# Reading a Binding Site Through Its Mutations

A tryptophan set among polar and charged neighbors is the most distinctive residue of this site. It belongs to a single-stranded DNA-binding protein from Neoptera, the target here, and the binder is an 82-residue miniprotein.

Target sequence: MKVSFLFIGLNHVTLLGRVGGDPQKRGSEDHPVVLFTLATHTNHKYSSGEFIQKTDWHKICVFKPKLRDCVYNYLKKGQRILVNGRISYNEFKDAEERNILTTTIIADNIIFFQ

Starting binder: GHLSPDEILRRVPPDWDPVALGAGSEDTRRTLERLDREEREAAEAAGGRPTPLKEQILAALPRVPPANRRAVRRALGVPPEQ

Predicted complex (target, then binder):
Amino acid sequence: MKVSFLFIGLNHVTLLGRVGGDPQKRGSEDHPVVLFTLATHTNHKYSSGEFIQKTDWHKICVFKPKLRDCVYNYLKKGQRILVNGRISYNEFKDAEERNILTTTIIADNIIFFQ
Amino acid sequence: GHLSPDEILRRVPPDWDPVALGAGSEDTRRTLERLDREEREAAEAAGGRPTPLKEQILAALPRVPPANRRAVRRALGVPPEQ
């Protein structure tokens, strides 16, 4: 039996944050995906002494059927969650032939709080 | 169902940007700011004790990859273990 390598690298992301909006269903009937954003904060102290919070918005995609249905039906804007997943990059051309690079997190599991 | 998540993502139109999903909207910012303020007030009222939310996150640590557990504790403001 000839079996390819299972994998050669490691791609793992852990994010703890708040849901940025109610999840949306996209894709096709045969290949559905649920999408939402997750906000995480980084605190910065400037030389002025001012303390500023920076927010990053992450695109989260959920493909696993049980998790996808759970997220779509129960996850709400503002809820705190922890996402374990992997980062994925995709490139598209828009109507003007410009390359658009998108970055998403494909969720492997989600821990729901509250 | 023969397509991997990456293959499906290559076919999902790019018009689902974060703003369309609520990222950065004024309503979203106000909602998240309110919730964060409520958390801070609860933590102050707790006088140094963990809030129920912090306790839930700490209890979930065994489900977090080992390499990330210290960072989660740090994000919660919990002292590192000896």
């Amino acid at each position: 039996m000839k079996v390819s390598f299972l994998f050669i690298g490691l791609n793992h992301v852990t994010l703890l944050g708040r849901v940025g909006g109610d999840p949306q269903k996209r894709g096709s009937e045969d290949h559905p995906v649920v999408l939402f954003t997750l906000a995480t904060h980084t605190n910065h102290k400037y030389s002025s002494g001012e303390f500023i919070q920076k927010t990053d918005w992450h695109k989260i995609c959920v493909f696993k059927p049980k998790l996808r249905d759970c997220v779509y039906n129960y996850l709400k804007k503002g809820q705190r969650i922890l996402v374990n997943g992997r980062i994925s990059y995709n490139e598209f051309k828009d109507a003007e032939e410009r390359n658009i690079l998108t970055t998403t997190i494909i969720a492997d599991n989600i821990i729901f709080f509250q | 169902g023969h397509l991997s998540p990456d293959e499906i993502l290559r076919r999902v139109p790019p018009d689902w940007d974060p703003v369309a999903l609520g990222a950065g909207s004024e309503d979203t910012r106000r909602t998240l700011e309110r919730l964060d303020r409520e958390e801070r007030e609860a933590a102050e009222a707790a006088g140094g004790r963990p809030t129920p939310l912090k306790e839930q996150i700490l209890a979930a640590l065994p489900r977090v990859p080992p390499a990330n557990r210290r960072a989660v504790r740090r994000a919660l403001g919990v002292p590192p273990e000896q």

The tryptophan is the target's Trp57. Around it lie basic residues (Arg18, Lys77, Arg80), a greasy patch (Cys61, Phe63, Ile106) and, further off, Phe113. All structures and outcomes here are calculated, not measured, and whether any design really binds is unknown. Every mutation is in the binder. Each round is compared with the incumbent, the best design so far, which at first is the starting binder.

## The first helix and the Thr37 strand

What happens if G1P/I8K/A23L changes the binder's first residue, a helix 1 side chain and a loop alanine together? Predicted affinity is lower, and the incumbent stays. Ile8 packs on the target's His31 and Phe63; Lys8 keeps only Phe63. Leu23 holds the same target residues as Ala23, Thr37 and Trp57, while Pro1 loses a marginal touch on His31. A charged lysine probably suits this greasy spot poorly, though the three changes are not separated.

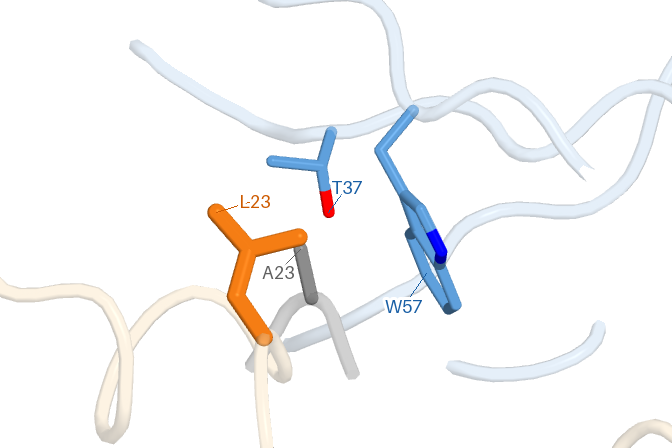
Close-up of A23L, with the old side chain in gray, the new one in orange and the target's Thr37 and Trp57 in blue. In every panel, a dashed line is a polar contact in that particular model; the discussion ignores those that don't recur across predictions.

Does the loop need a side chain at position 21, if L21G is paired with R63F on helix 3? The calculation sees practically no difference, so the incumbent stays. Leu21 packs on the target's Gln24, Leu35 and Thr37, whereas Gly21 has no lasting contact. Phe63 still packs on Ile111 and adds a backbone hydrogen bond to Asn84. That gain may offset the loss, but the pairing cannot prove it.

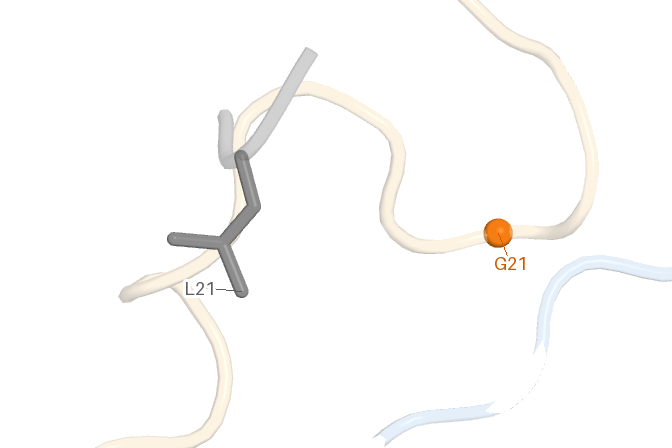
Close-up of L21G, with the old binder laid onto the new pose.

How does a small polar side chain do in the same loop, with L21N alone? It comes out level in the prediction, and the incumbent stays. Asn21 makes only marginal contact with the target's Gly20, Gly21, Gln24 and Thr37, and binder Thr28 loses its hydrogen bond to the backbone of Gly20. Leucine's packing here seems to matter little, since glycine and asparagine both roughly match it.

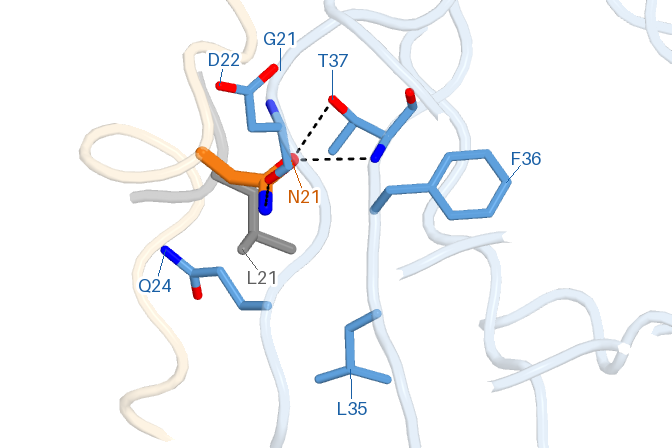
Close-up of L21N beside the target's Gly21, Asp22, Gln24, Leu35, Phe36 and Thr37.

## The basic patch and the Phe63 ridge

What does D17H/D36P do, given that binder Asp36 on helix 2 forms salt bridges with the target's Arg18 and Arg80 and a hydrogen bond with His41? The complex is strongly disfavored by the calculation, and the incumbent stays. The new model is too uncertain for its contacts to be read. Proline carries no charge to answer two arginines and tends to break helices, a likely reason. Asp17 has no steady contact to lose, but His17 is not cleared.

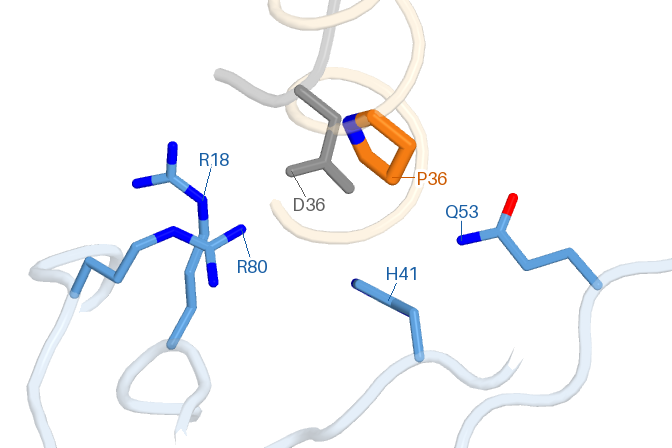
Close-up of D36P beside the target's Arg18, His41, Gln53 and Arg80.

Would P13M/L21N/R63T, which touches helix 1, the loop and helix 3, change the picture? This trio comes out ahead in the prediction and becomes the incumbent. Met13 packs on the target's Leu35 and Thr104, where Pro13 has no steady contact. Asn21 now hydrogen-bonds with Gly21, Asp22 and Thr37, while Thr63 gives up Ile111 for a backbone hydrogen bond to Asn84. Since L21N alone is neutral, the gain probably needs Met13, Thr63 or the combination.

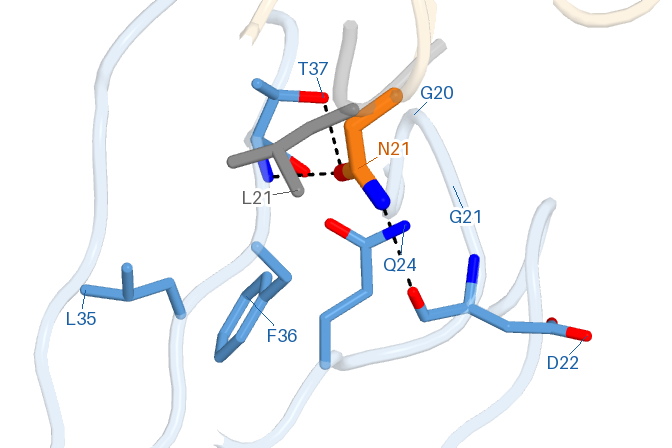
Close-up of L21N beside the target's Gly20, Gly21, Asp22, Gln24, Leu35, Phe36 and Thr37.

Can a larger greasy side chain improve on Ile8, as I8F tests? Predicted affinity is lower, so Ile8 stays. Phe8 keeps the target's His31, Val33 and Phe63 and adds Gly27. Elsewhere, though, binder Gly1 loses its backbone hydrogen bond to His31 and binder Arg10 its hydrogen bond to Asn90. The ring's extra size may push these neighbors out of place.

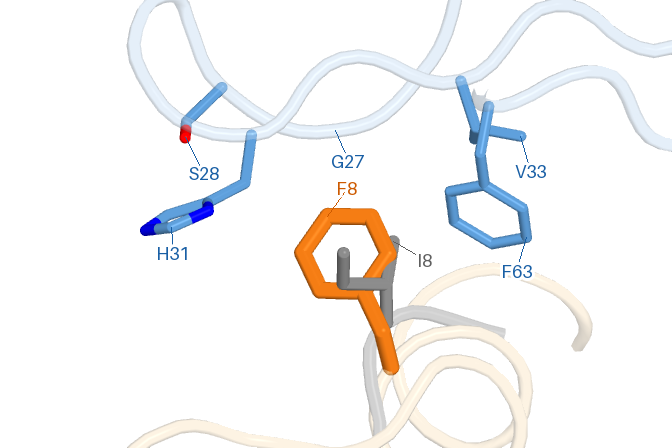
Close-up of I8F beside the target's Gly27, Ser28, His31, Val33 and Phe63.

What do two new acids bring in P5E/R29E, one on helix 1 and one on helix 2? Together they are predicted to stabilize the complex, and both join the incumbent. Glu5 keeps Pro5's packing on the target's Phe63, adds Ile106 and forms a salt bridge with Arg86. Glu29 packs on and hydrogen-bonds with Trp57, which Arg29 only grazes. Opposite charges at Arg86 plausibly help, but the two shares are unknown.

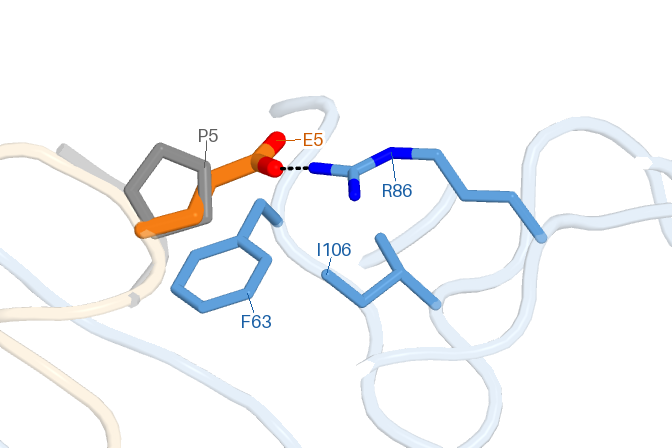
Close-up of P5E beside the target's Phe63, Arg86 and Ile106.

## From Phe63 to the Gln24 edge

What follows from I8E/N21F/L53Q, which swaps greasy for polar at two positions and polar for greasy at a third? Predicted affinity is much lower, and the incumbent stays. Glu8 gains a hydrogen bond to the backbone of the target's Ser28 but loses Val33. Phe21 packs on Gln24, Leu35, Phe36 and Thr37, yet loses the asparagine side chain's hydrogen bonds to Asp22 and Thr37. Gln53 even adds hydrogen bonds, to Arg80 and the backbone of Gln114. A charge placed in greasy surroundings at position 8 may weigh heavily, but blame cannot be divided.

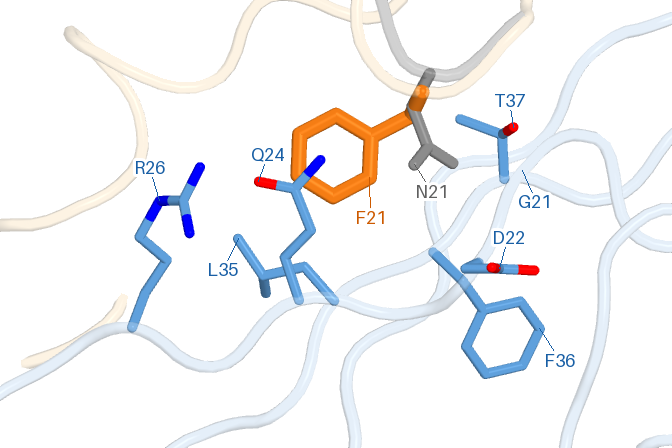
Close-up of N21F beside the target's Gly21, Asp22, Gln24, Arg26, Leu35, Phe36 and Thr37.

Is Trp16 more than a greasy surface, and what if W16F comes with Q56D and P65F? The set is disfavored by the calculation, leaving the incumbent in place. Phe16 packs on the same target residues, Leu35, Phe36, Thr37 and Lys59, but loses the hydrogen bond to Gln24. Asp56 loses Gln56's hydrogen bond to the backbone of Gln114, and Phe65 still packs on His12. Lost polar contacts are the likeliest reason, with no single culprit shown.

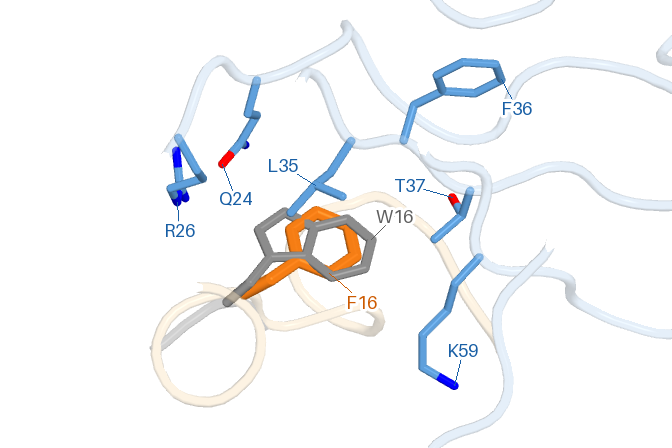
Close-up of W16F beside the target's Gln24, Arg26, Leu35, Phe36, Thr37 and Lys59.

How much do exact side chains matter in R10K/E29D, where each mutation keeps its charge? The prediction is essentially unchanged, and the incumbent stays. Lys10 has only marginal contact with the target's Asn90, Glu91 and Phe92, where Arg10 packs on Asn90. Asp29 merely grazes Trp57, losing Glu29's hydrogen bond. Contacts thin out without a predicted penalty, which they do not explain.

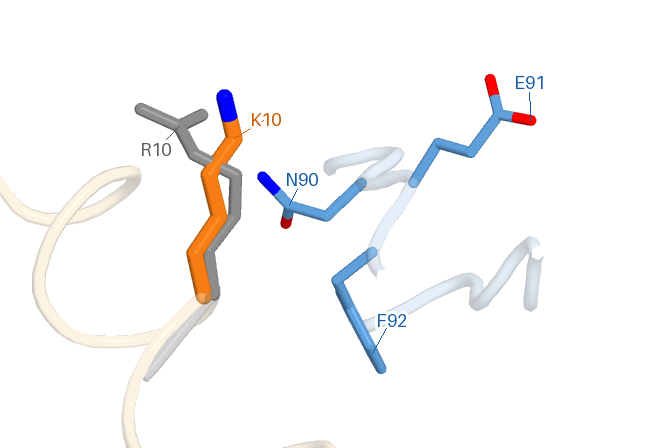
Close-up of R10K beside the target's Asn90, Glu91 and Phe92.

Can an arginine serve in the greasy patch, when L9R is joined by N68E on helix 4? The pair comes out behind in the prediction, so neither is kept. Arg9 still packs on the target's Cys61, Phe63 and Ile106, and even gains hydrogen bonds to Ser88 and Thr104. Glu68 keeps the hydrogen bond to Thr14 but not the packing. Burying arginine's charge among greasy residues may outweigh its new bonds, though N68E could share the blame.

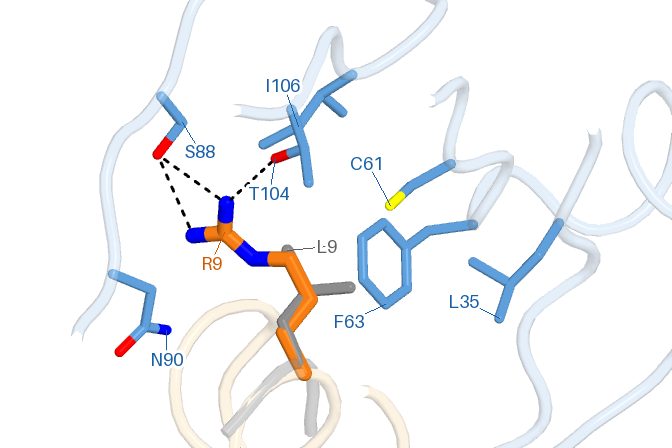
Close-up of L9R beside the target's Leu35, Cys61, Phe63, Ser88, Asn90, Thr104 and Ile106.

## Arg18, Arg80 and the Phe113 end

Does the acid facing the two arginines have to be aspartate, or will D36E do? Predicted affinity is about equal, and the incumbent keeps Asp36. Glu36 holds both salt bridges, to the target's Arg18 and Arg80, and packs on His41 instead of hydrogen-bonding with it. The shared negative charge probably explains the tie.

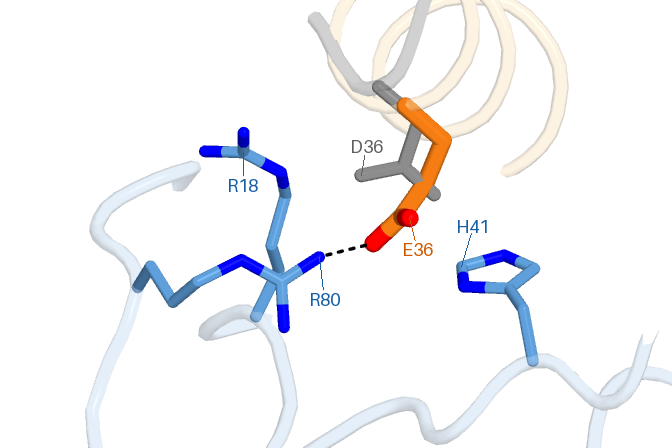
Close-up of D36E beside the target's Arg18, His41 and Arg80.

What do three modest swaps, D6E/E29D/L35F, add up to? They are predicted to destabilize the complex, and the incumbent stays. Glu6 loses Asp6's hydrogen bond to the target's Ser88, and Asp29 again only grazes Trp57. Phe35 keeps Leu35's contacts with Arg18 and Gly78. E29D is also part of a neutral pair, so suspicion leans toward the other two, perhaps the poorer fit of the longer Glu6.

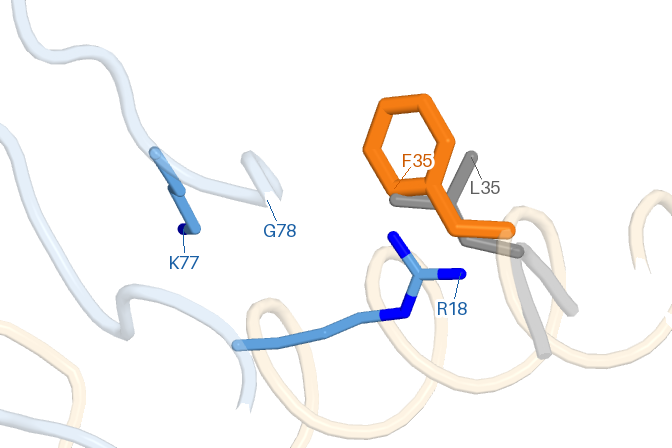
Close-up of L35F beside the target's Arg18, Lys77 and Gly78.

What if Asn68 on helix 4, which packs on and hydrogen-bonds with the target's Thr14, becomes aromatic through N68F? The change is disfavored by the calculation, and Asn68 stays. Phe68 packs on His12 instead and loses Thr14 altogether. Its greasy ring cannot replace the hydrogen bond, a probable reason.

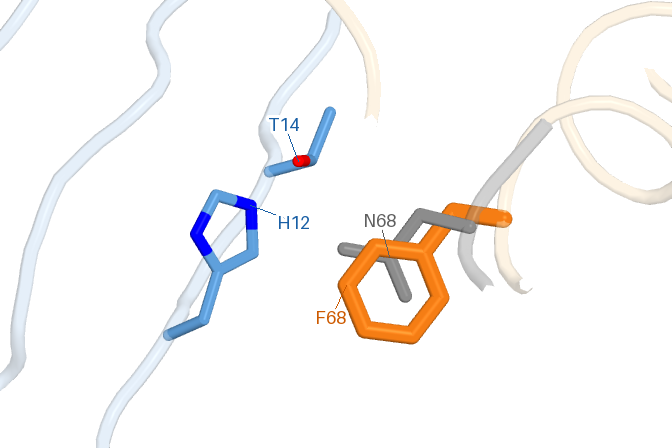
Close-up of N68F beside the target's His12 and Thr14.

And if I57Y puts an aromatic residue on helix 3, where Ile57 packs on the target's Leu16 and Phe113? Predicted affinity is higher, and Tyr57 enters the incumbent. It keeps Phe113, gives up Leu16, and both packs on and hydrogen-bonds with Arg80. A side chain that is aromatic yet carries a polar hydroxyl plausibly suits this mix of ring and arginine.

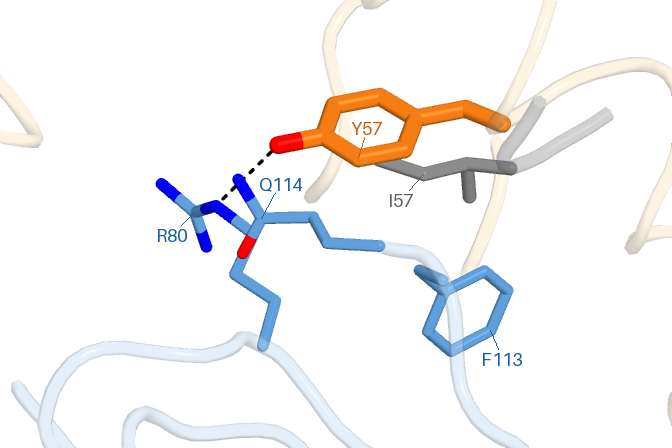
Close-up of I57Y beside the target's Arg80, Phe113 and Gln114, with the old binder laid onto the new pose.

## The Gly20 turn and Trp57

Is there room for a side chain next to Asn21, as G22E asks? The mutation comes out behind in the prediction, so Gly22 stays. Glu22 makes only marginal contact with the target's Gly20, Gly21, Asp22 and Lys77. Meanwhile Asn21 loses its hydrogen bonds with Gly21 and the backbone of Asp22. Another negative charge near Asp22 may disturb the loop.

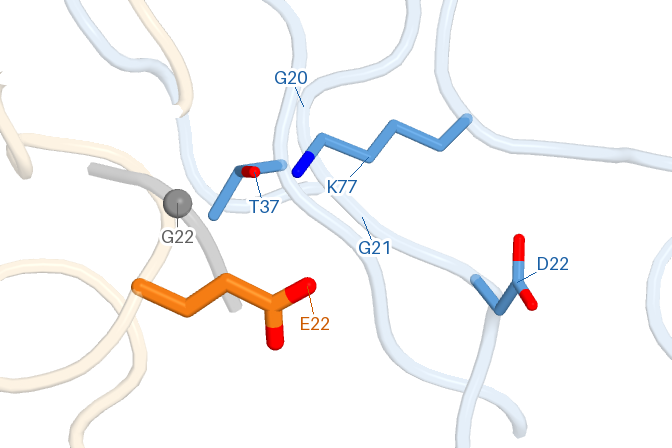
Close-up of G22E beside the target's Gly20, Gly21, Asp22, Thr37 and Lys77.

What do D6R/T28V do, reversing a charge on helix 1 and removing a hydroxyl on helix 2? Predicted affinity is lower, and the incumbent stays. Arg6 trades the hydrogen bond to the target's Ser88 for one to the backbone of Tyr89, and Arg10 loses Asn90. Val28 still packs on Gly20, Trp57 and Lys77, but cannot hydrogen-bond with Lys77. That lost polarity may contribute; the pair leaves its share open.

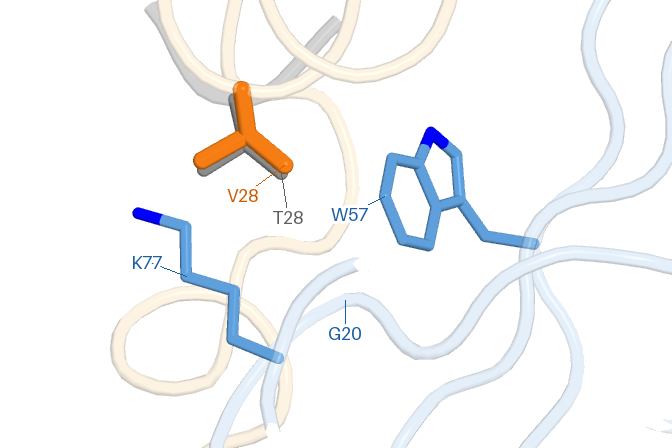
Close-up of T28V beside the target's Gly20, Trp57 and Lys77.

Will a bigger side chain on helix 2 gain from reaching Trp57, as L32F tries? It is predicted to destabilize the complex, and Leu32 stays. Phe32 packs on the target's Arg18, Val19, Ala39, His41, Trp57 and Gly78, while Leu32 packs on Arg18 alone. Glu29, however, swaps its hydrogen bond with Trp57 for ones to His41 and Thr55. The added contacts do not explain the result; the ring's bulk may strain the fit.

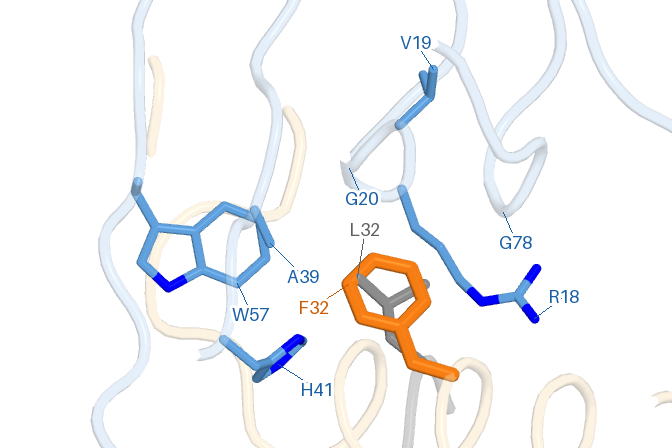
Close-up of L32F beside the target's Arg18, Val19, Gly20, Ala39, His41, Trp57 and Gly78.

## The whole interface

The overall best is the incumbent that took in I57Y. It carries P5E, P13M, L21N, R29E, I57Y and R63T, and the prediction places it far ahead of the starting binder.

Final design: GHLSEDEILRRVMPDWDPVANGAGSEDTERTLERLDREEREAAEAAGGRPTPLKEQYLAALPTVPPANRRAVRRALGVPPEQ

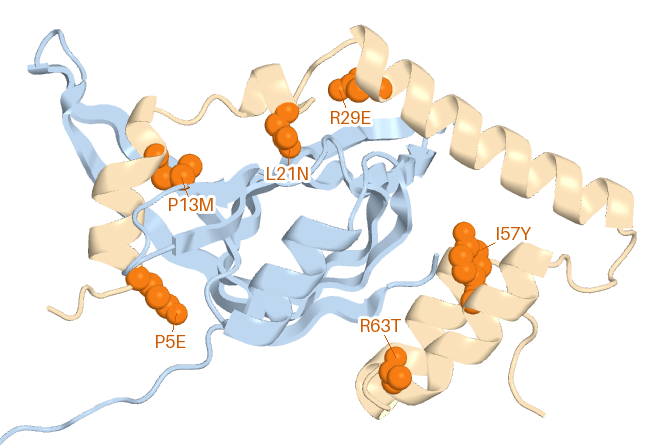
The whole final complex, with the target in pale blue, the binder in pale orange and the side chains that differ from the start as orange spheres.

## What this target wants from a binder

The predictions favor an acid at position 36, facing the target's Arg18 and Arg80; aspartate and glutamate serve about equally. Glu5 offers a similar match for Arg86, though it was tried only alongside R29E. At position 57, tyrosine is the clearest gain, since it was tested alone and meets both Arg80 and Phe113.

Near Phe63, the predictions favor medium-sized greasy side chains, Ile8 and Leu9. Phenylalanine at 8 falls behind on its own, and charged residues at 8 or 9 do so in combinations. Asn68 suits Thr14 better than phenylalanine does, and Leu32 is preferred to a larger ring.

In the loop, Gly22 is best left bare. Position 21 tolerates leucine, glycine or asparagine in the starting binder; phenylalanine there appears only in a much weaker predicted combination. Trp16, Asp6 and Thr28 are sensible to keep, but their replacements were never tested alone. What to avoid, then, is charge in the greasy patch, bulk where the fit is already close, and proline opposite the arginines.